Target, a winged helix-turn-helix domain-containing protein from Enterobacteriaceae: MSTISTDLIARIYAASELPLSNDELYREVQRETGMSDAELHELKEFGSDKTRTSGVKHKVRWFQHTLRQAGVIERVPEKRGVWRYS

Starting binder, a nanobody (VHH): DVQLVESGGGLVQPGGSLRLSCAASGRTSNILVMGWFRQAPGKAREFVVAILLNGKTKDAVSLEGRFTISRDNAKNTVYLQINSLRPEDTAVYYCASLSILALVYRDFEAYALYWGQGTLVTVSS

The predicted pose of the binder on its target:
């Protein structure tokens, strides 16, 4: 059972033969960690305005952002929220 | 846990070539980045080259293309081909697995996760 980390996210993209949407990425994270649907969708508050969103998905997007800024993954042109290993 | 074992070091004349191997065992499905470092006598260990799962490489700028990394994913092995060997290439060569953060922060030794024991390359006439 894997812990959510930047290396996990990078590994998921590197192993995929096809670009992944954010939802597909979340499913792969769930598969790799063994977490339940309830855990994946558990809401948490974020930011000073206390926006409620999934804590797991928020963490995954943070690592995704880190990988994008470093050029490890890239956006698929004209497909919102779809990324591939560079 | 990952174990890395280097091999292929030895004594080589200037101008020669050598191929180093690094076999990985253990939880190898977690290995995304593999790299080579070297440590010459009396000097700090320095990064040589890394290779990602998809085959892309990142070289140290000063190596002038004489060092080529490759990988055989089926064998969980990476290779370092060293050409046009010079006496200043004399060093212990280490294989390492690296966090992807090594690439993000460009700090390769700080983000090395597992190290081999090293293999000595001596370039001497």
């Amino acid at each position: 059972m894997s812990t959510i980390s930047t290396d996990l996210i990078a590994r998921i993209y590197a192993a995929s033969e096809l670009p992944l949407s954010n939802d597909e990425l979340y499913r792969e994270v769930q598969r790799e960690t063994g977490m339940s649907d309830a855990e994946l969708h558990e809401l948490k508050e974020f930011g000073s305005d206390k926006t409620r969103t999934s804590g797991v998905k928020h963490k995954v997007r943070w690592f995704q952002h880190t990988l994008r800024q470093a050029g490890v993954i890239e956006r698929v042109p004209e497909k919102r929220g779809v990324w591939r290993y560079s | 846990d990952v174990q890395l074992v280097e091999s292929g070091g030895g004594l080589v004349q200037p101008g020669g070539s050598l191929r180093l191997s690094c076999a990985a065992s253990g939880r190898t499905s977690n290995i995304l980045v593999m790299g080579w470092f070297r440590q010459a006598p009396g000097k700090a260990r320095e990064f040589v080259v890394a290779i990602l799962l998809n085959g892309k490489t990142k070289d140290a700028v000063s190596l002038e293309g004489r060092f080529t990394i490759s990988r055989d994913n089926a064998k969980n092995t990476v290779y370092l081909q060293i050409n046009s060997l010079r006496p200043e290439d004399t060093a212990v060569y280490y294989c390492a697995s690296l966090s992807i953060l090594a690439l993000v922060y460009r700090d390769f030794e700080a983000y090395a996760l597992y190290w081999g024991q090293g293999t000595l390359v001596t370039v001497s006439s």

The site comprises the target's helical residues T6, D7, A10, R11, A14, T66, L67 and A70, strand residue Y85, and loop residues V72 and S86. The nanobody meets it with its three binding loops, CDR1, CDR2 and CDR3. Numbering runs sequentially along each chain, not by an antibody scheme.

All structures and outcomes here come from computation, not experiment. Each trial changes the current lead, the best binder so far, which at first is the starting nanobody.

## Trial 1

With L53P, L101G and V104L, does the nanobody hold the target as well as before?

Prediction: No, it holds less well.

In the lead, L53 in CDR2 rests on target A14, while in CDR3 L101 covers target T6 and V104 meets target T66 and A70. The variant cannot be placed reliably. Glycine removes a side chain, proline constrains the backbone and leucine adds bulk, so any of them could be responsible.

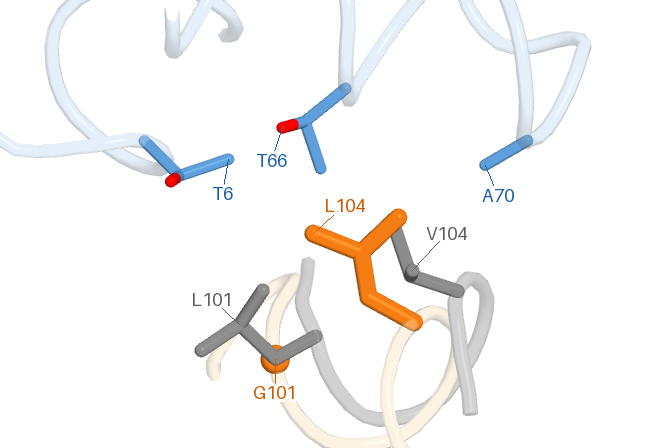
V104L and L101G near target T6, T66 and A70, with old side chains gray, new ones orange and target residues blue. Dashes in these pictures mark polar contacts in a single prediction; the text follows the consensus of the predictions, so the two can differ.

## Trial 2

Rank L32I, K56R and I100L together against the current lead: which binds more strongly?

Prediction: The lead does.

Binder I100 nestles against target T6, D7, A10, L67 and V72, and its backbone hydrogen-bonds to D7. Binder L32 lies on target A10, and binder K56 bonds to the target's S86 backbone. These conservative swaps leave no dependable pose, perhaps because leucine and isoleucine branch at different points and fill space differently.

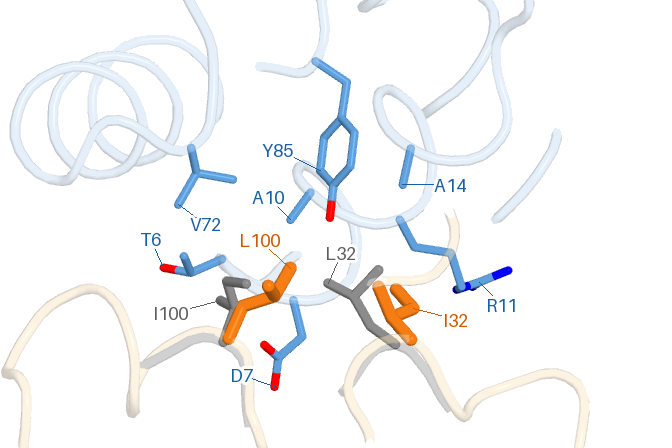
I100L and L32I with target residues including D7, A10 and V72.

## Trial 3

What do L32E, N54V and L98R do to target engagement?

Prediction: They probably weaken it.

No convincing complex emerges. Glutamate brings charge to the nonpolar contact with target A10. Valine lacks the amide of binder N54, which lies against target Y85 and bonds to the target's S86 backbone. Binder L98 only grazes target D7, and arginine's potential attraction to that acid does not rescue the combination.

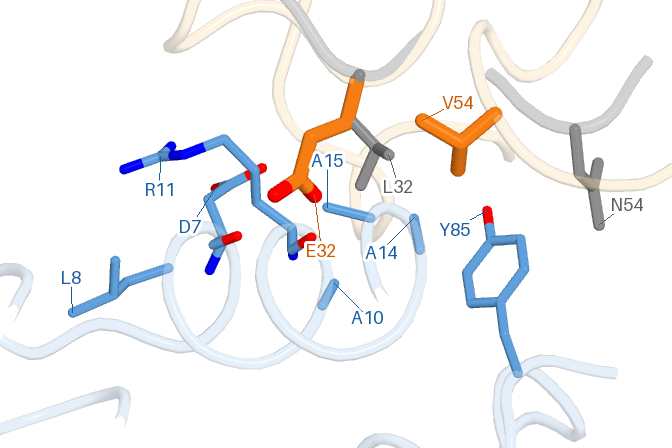
L32E and N54V, overlaid on the earlier pose, with target A10, R11 and Y85.

## Trial 4

Imagine the lead with N30Q, L98V and L101G. How would its affinity compare?

Prediction: It would be lower.

Binder N30 and L98 only brush target R11 and D7, respectively, whereas binder L101 sits against target T6. The variant's placement is uncertain. L101G also appears in trial 1, making lost packing and a looser loop plausible causes, though neither trial isolates it.

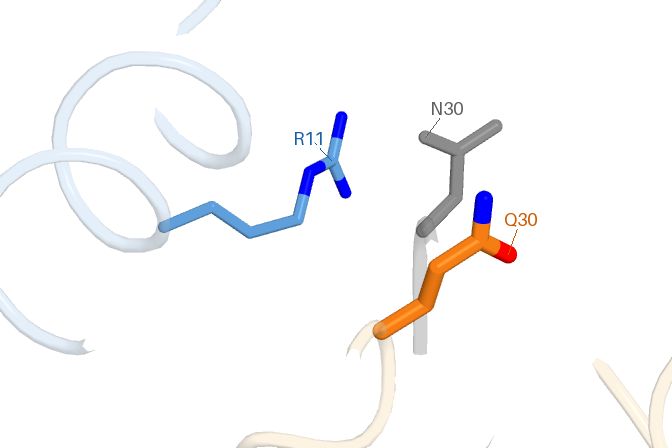
N30Q beside target R11.

## Trial 5

What is your call on S29E: keep, cut or indifferent?

Prediction: Indifferent; binding is about level, and the lead stays.

Glutamate could in principle pair with target R11. Yet this CDR1 position only skims the arginine with either side chain, suggesting that a nearby opposite charge is not enough.

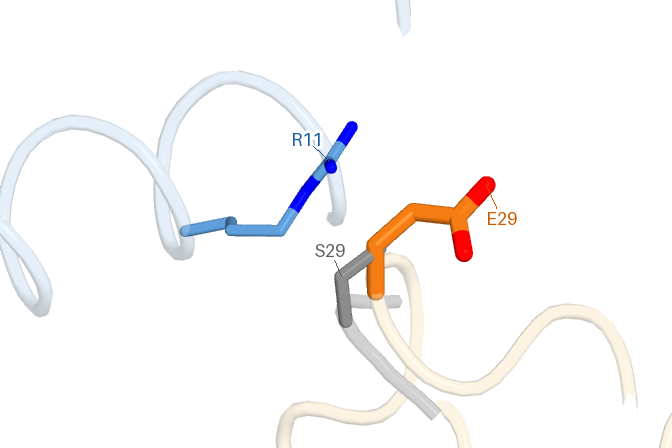
S29E beside target R11.

## Trial 6

Does a variant with S29A, L32Y and S99T keep its grip?

Prediction: No, its grip is weaker.

The model finds no trustworthy arrangement. Position 29 is peripheral, so the other changes are likelier causes. Tyrosine puts a large ring where binder L32 meets target A10. Threonine retains the hydroxyl that lets binder S99 bond to target D7, but its extra methyl may crowd it.

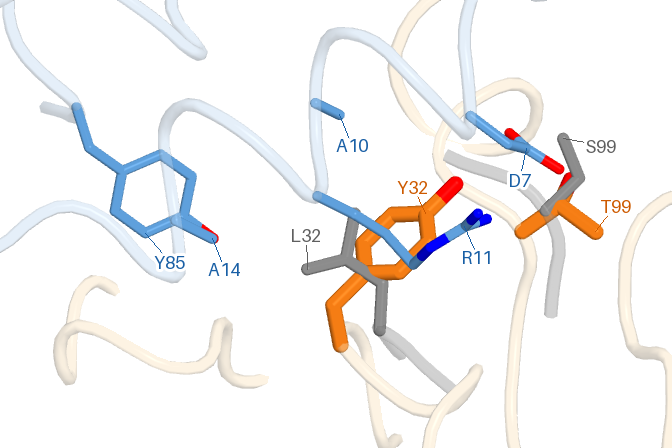
L32Y and S99T with target D7, A10 and R11.

## Trial 7

Which binds more strongly, the L52W variant or the current lead?

Prediction: Neither; they look equivalent, so the lead stays.

At this CDR2 position, leucine and tryptophan both make only glancing contact with target Y85. Binder L32 gains packing against target R11, without evident benefit. The larger ring seems tolerated but little used.

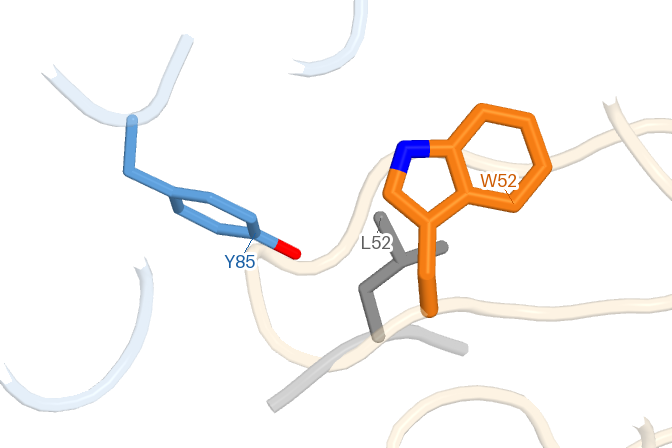
L52W beside target Y85.

## Trial 8

How do I31P, L53V and K58Y affect engagement?

Prediction: They probably strengthen it, and all three enter the lead.

Binder I31 has no lasting target contact, while P31 just reaches target R11, and the neighboring binder N30 gains a backbone hydrogen bond to that arginine. Proline may help set CDR1's shape. Valine at 53 touches target A14 more lightly than leucine, and position 58 makes no stable contact either way. Credit belongs to the combination.

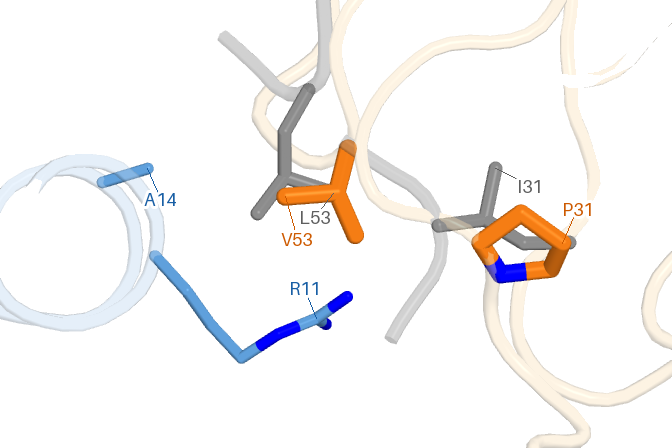
L53V and I31P with target R11 and A14.

## Trial 9

Suppose the lead differs only by L32K. What happens to affinity?

Prediction: It falls sharply.

Binder L32 now lies against target A10 and R11, and lysine alone leaves the binding pose unresolved. Repulsion from R11 may contribute, but variants containing glutamate, isoleucine or tyrosine here also lose. The broader inference is that this spot suits leucine's shape and nonpolar surface.

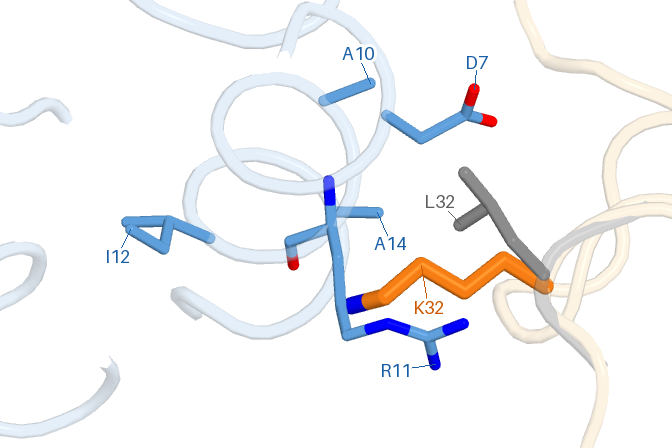
L32K, overlaid on the earlier pose, with target D7, A10 and R11.

## Trial 10

Keep, cut or indifferent: L52Q, F108Y and L113D together?

Prediction: Keep; binding improves greatly, and this becomes the lead.

Binder L52 packs against target Y85 by now. Glutamine preserves that contact and adds a hydrogen bond to the tyrosine. Binder V53 also settles onto Y85, and binder N54 gains a bond to the target's S86 backbone, while binder N30 loses its bond to target R11.

In CDR3, position 108 has no persistent contact before or after, and D113 introduces a negative charge near target D7, normally a liability. The closer CDR2 fit is a plausible explanation, though no change is tested alone.

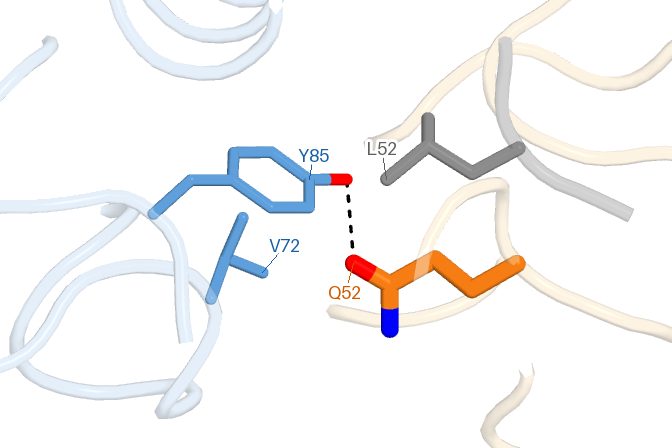
L52Q with target V72 and Y85.

## Trial 11

With Q52L, V53L and R106G, does the binder hold on as well as the lead?

Prediction: No, far less well.

Leucine at 52 still touches target Y85 but cannot hydrogen-bond through its side chain, and leucine at 53 trades Y85 for target A14. Position 106 makes no regular contact either way. Binder N54 loses its bond to the target's S86 backbone, and binder I100 leaves target V72. New bonds from binder N30 to target R11 and binder K56 to target S86 apparently cannot compensate.

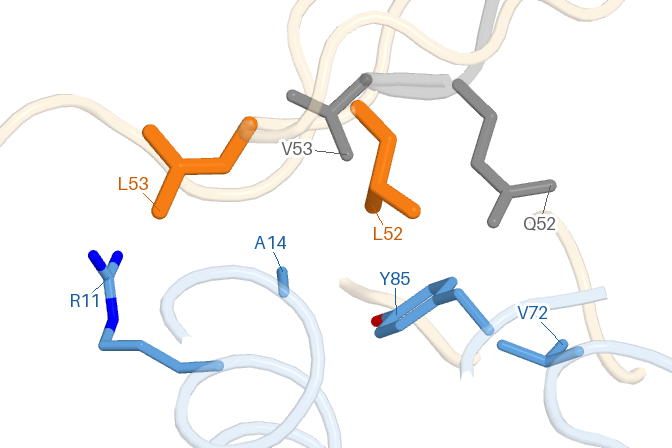
V53L and Q52L with target A14, V72 and Y85.

## Trial 12

Set L32G, S99T and I100N against the lead: which binds more strongly?

Prediction: The lead, by a wide margin.

The variant has no credible docked position. Glycine removes the side chain covering target A10 and R11, threonine alters a hydrogen-bond partner of target D7, and asparagine brings a polar amide toward nonpolar target L67 and V72. Each could be costly.

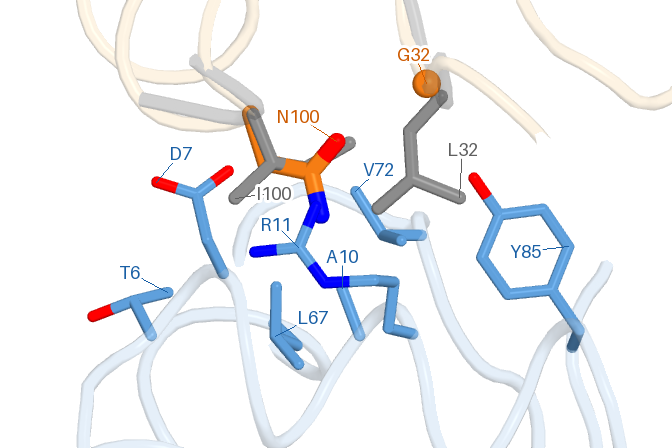
I100N and L32G, overlaid on the earlier pose, with target A10, R11, L67 and V72.

## Trial 13

What is the consequence of L103V for engagement?

Prediction: Probably stronger engagement, so the change joins the lead.

Neither side chain at this CDR3 position consistently touches the target, and binder V104 actually loses contact with target T66. The contacts do not explain the gain; an effect on loop shape is one possibility.

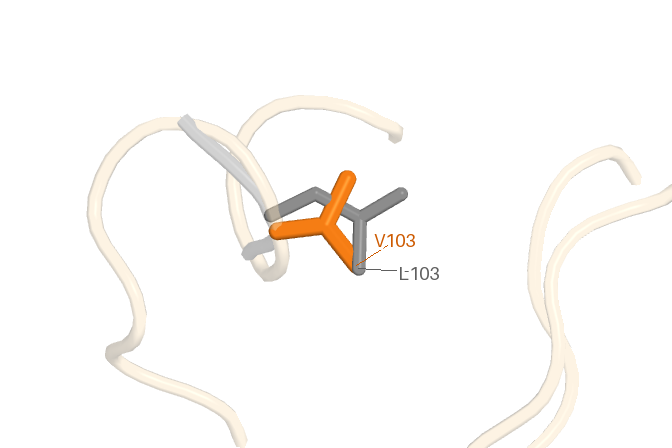
L103V, with no target residue close enough to draw.

## Trial 14

Picture the lead carrying I100H, L101G and V104D. How would its affinity compare?

Prediction: It would be much lower.

Histidine puts a polar ring in isoleucine's central position, glycine uncovers target T6, and aspartate offers charge to the methyl group of target A70. No reliable pose remains, consistent with CDR3 needing nonpolar side chains along this face.

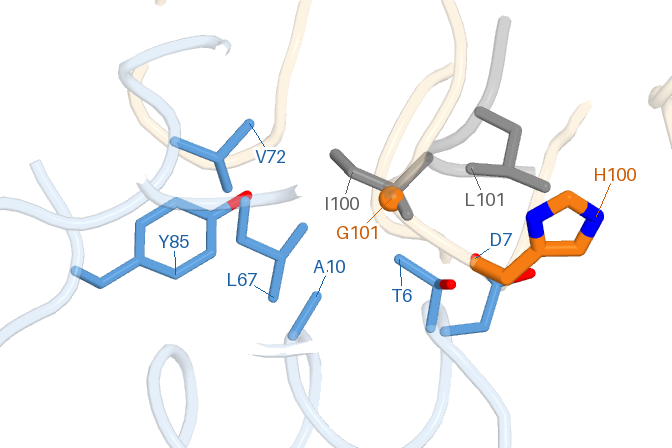
I100H and L101G, overlaid on the earlier pose, with target T6, L67 and V72.

## Trial 15

Is V53L one to keep, cut or shrug at?

Prediction: Cut; binding worsens.

Valine sits against target Y85, whereas leucine only brushes Y85 and target A14. Binder N30 regains its backbone bond to target R11 and binder L32 adds contact with target D7, yet the variant loses. This isolated change suggests that compact valine seats CDR2 better in the current lead.

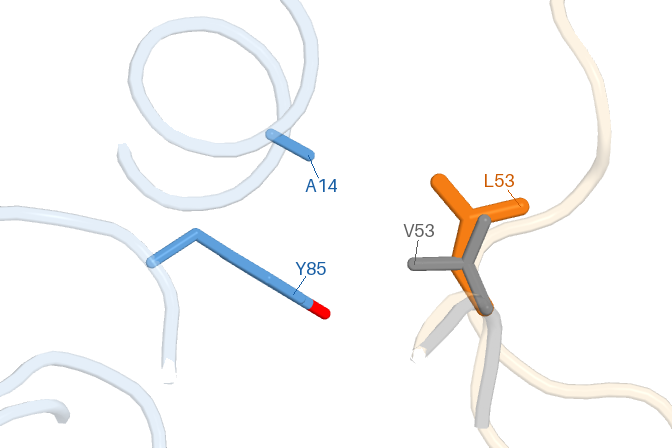
V53L with target A14 and Y85.

## Trial 16

Does the binder hold on as well with N54T, S99D and I100F?

Prediction: No, its hold is much weaker.

The model cannot settle on a complex. Threonine may not reach the target's S86 backbone as asparagine does. Aspartate replaces a hydrogen-bond donor to target D7 with a like charge, and phenylalanine, though nonpolar, may fit isoleucine's space poorly.

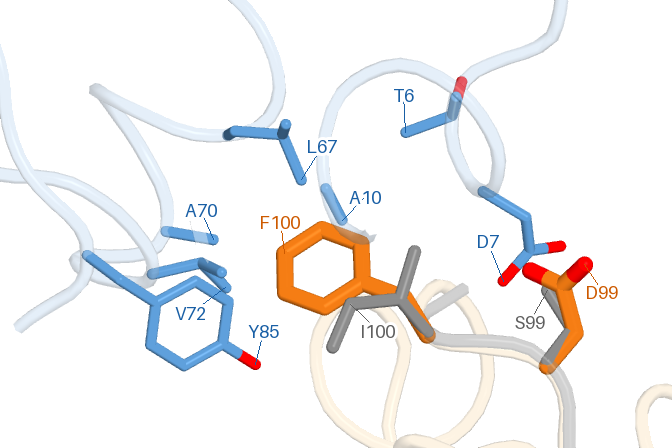
I100F and S99D, overlaid on the earlier pose, with target D7, A10, L67 and V72.

## Trial 17

Which ranks as the stronger binder, the lead or a variant with Q52M, S99N and L101Q?

Prediction: The lead, by far.

Methionine gives up the amide that bonds to target Y85, asparagine enlarges the serine facing target D7, and glutamine makes the contact with target T6 more polar. The variant's pose is too uncertain to show which matters most.

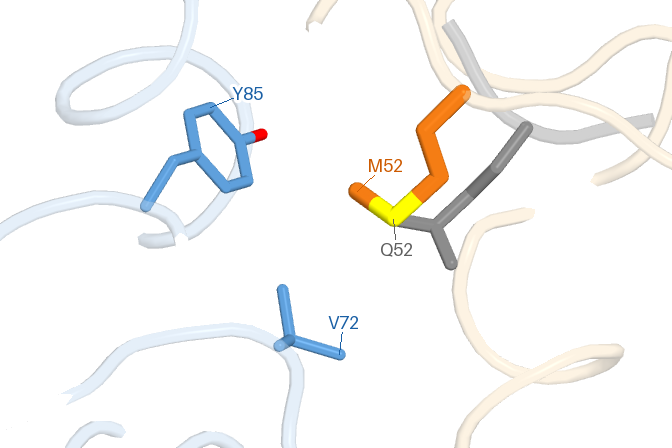
Q52M with target V72 and Y85.

## The resulting design

The best design is the lead from trial 13, carrying I31P, L52Q, L53V, K58Y, L103V, F108Y and L113D. It is predicted to bind far better than the start, with a confidently modelled interface.

Its sequence: DVQLVESGGGLVQPGGSLRLSCAASGRTSNPLVMGWFRQAPGKAREFVVAIQVNGKTYDAVSLEGRFTISRDNAKNTVYLQINSLRPEDTAVYYCASLSILAVVYRDYEAYADYWGQGTLVTVSS

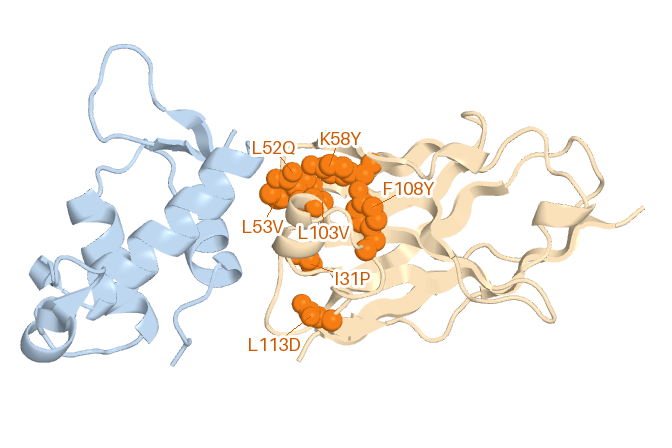
The whole final complex, with the target pale blue, the binder pale orange and side chains that differ from the start as orange spheres.

## What this target wants

On the target's helices, the predictions favor aliphatic side chains: binder I100 against target T6, D7, A10, L67 and V72, binder L32 on target A10 and R11, binder L101 on target T6, and binder V104 on target A70. Target D7 takes hydrogen bonds from the binder's small S99 and its I100 backbone. Every variant altering these binder positions loses, though only L32K is tested alone.

Around target Y85, the predictions favor amides flanking a compact nonpolar residue. Binder Q52 bonds to the tyrosine, binder V53 packs against it, and binder N54 touches it while bonding to the target's S86 backbone. Away from the target, valine is preferred to leucine at binder position 103.

The predictions argue against lysine at binder position 32 and leucine at 53 and, less directly, against charge, glycine or large rings at the aliphatic contacts. They give no reason to chase the binder N30 bond to target R11, which appears in winning and losing variants alike, or to assume that D113 helps simply because it arrives with a winning combination.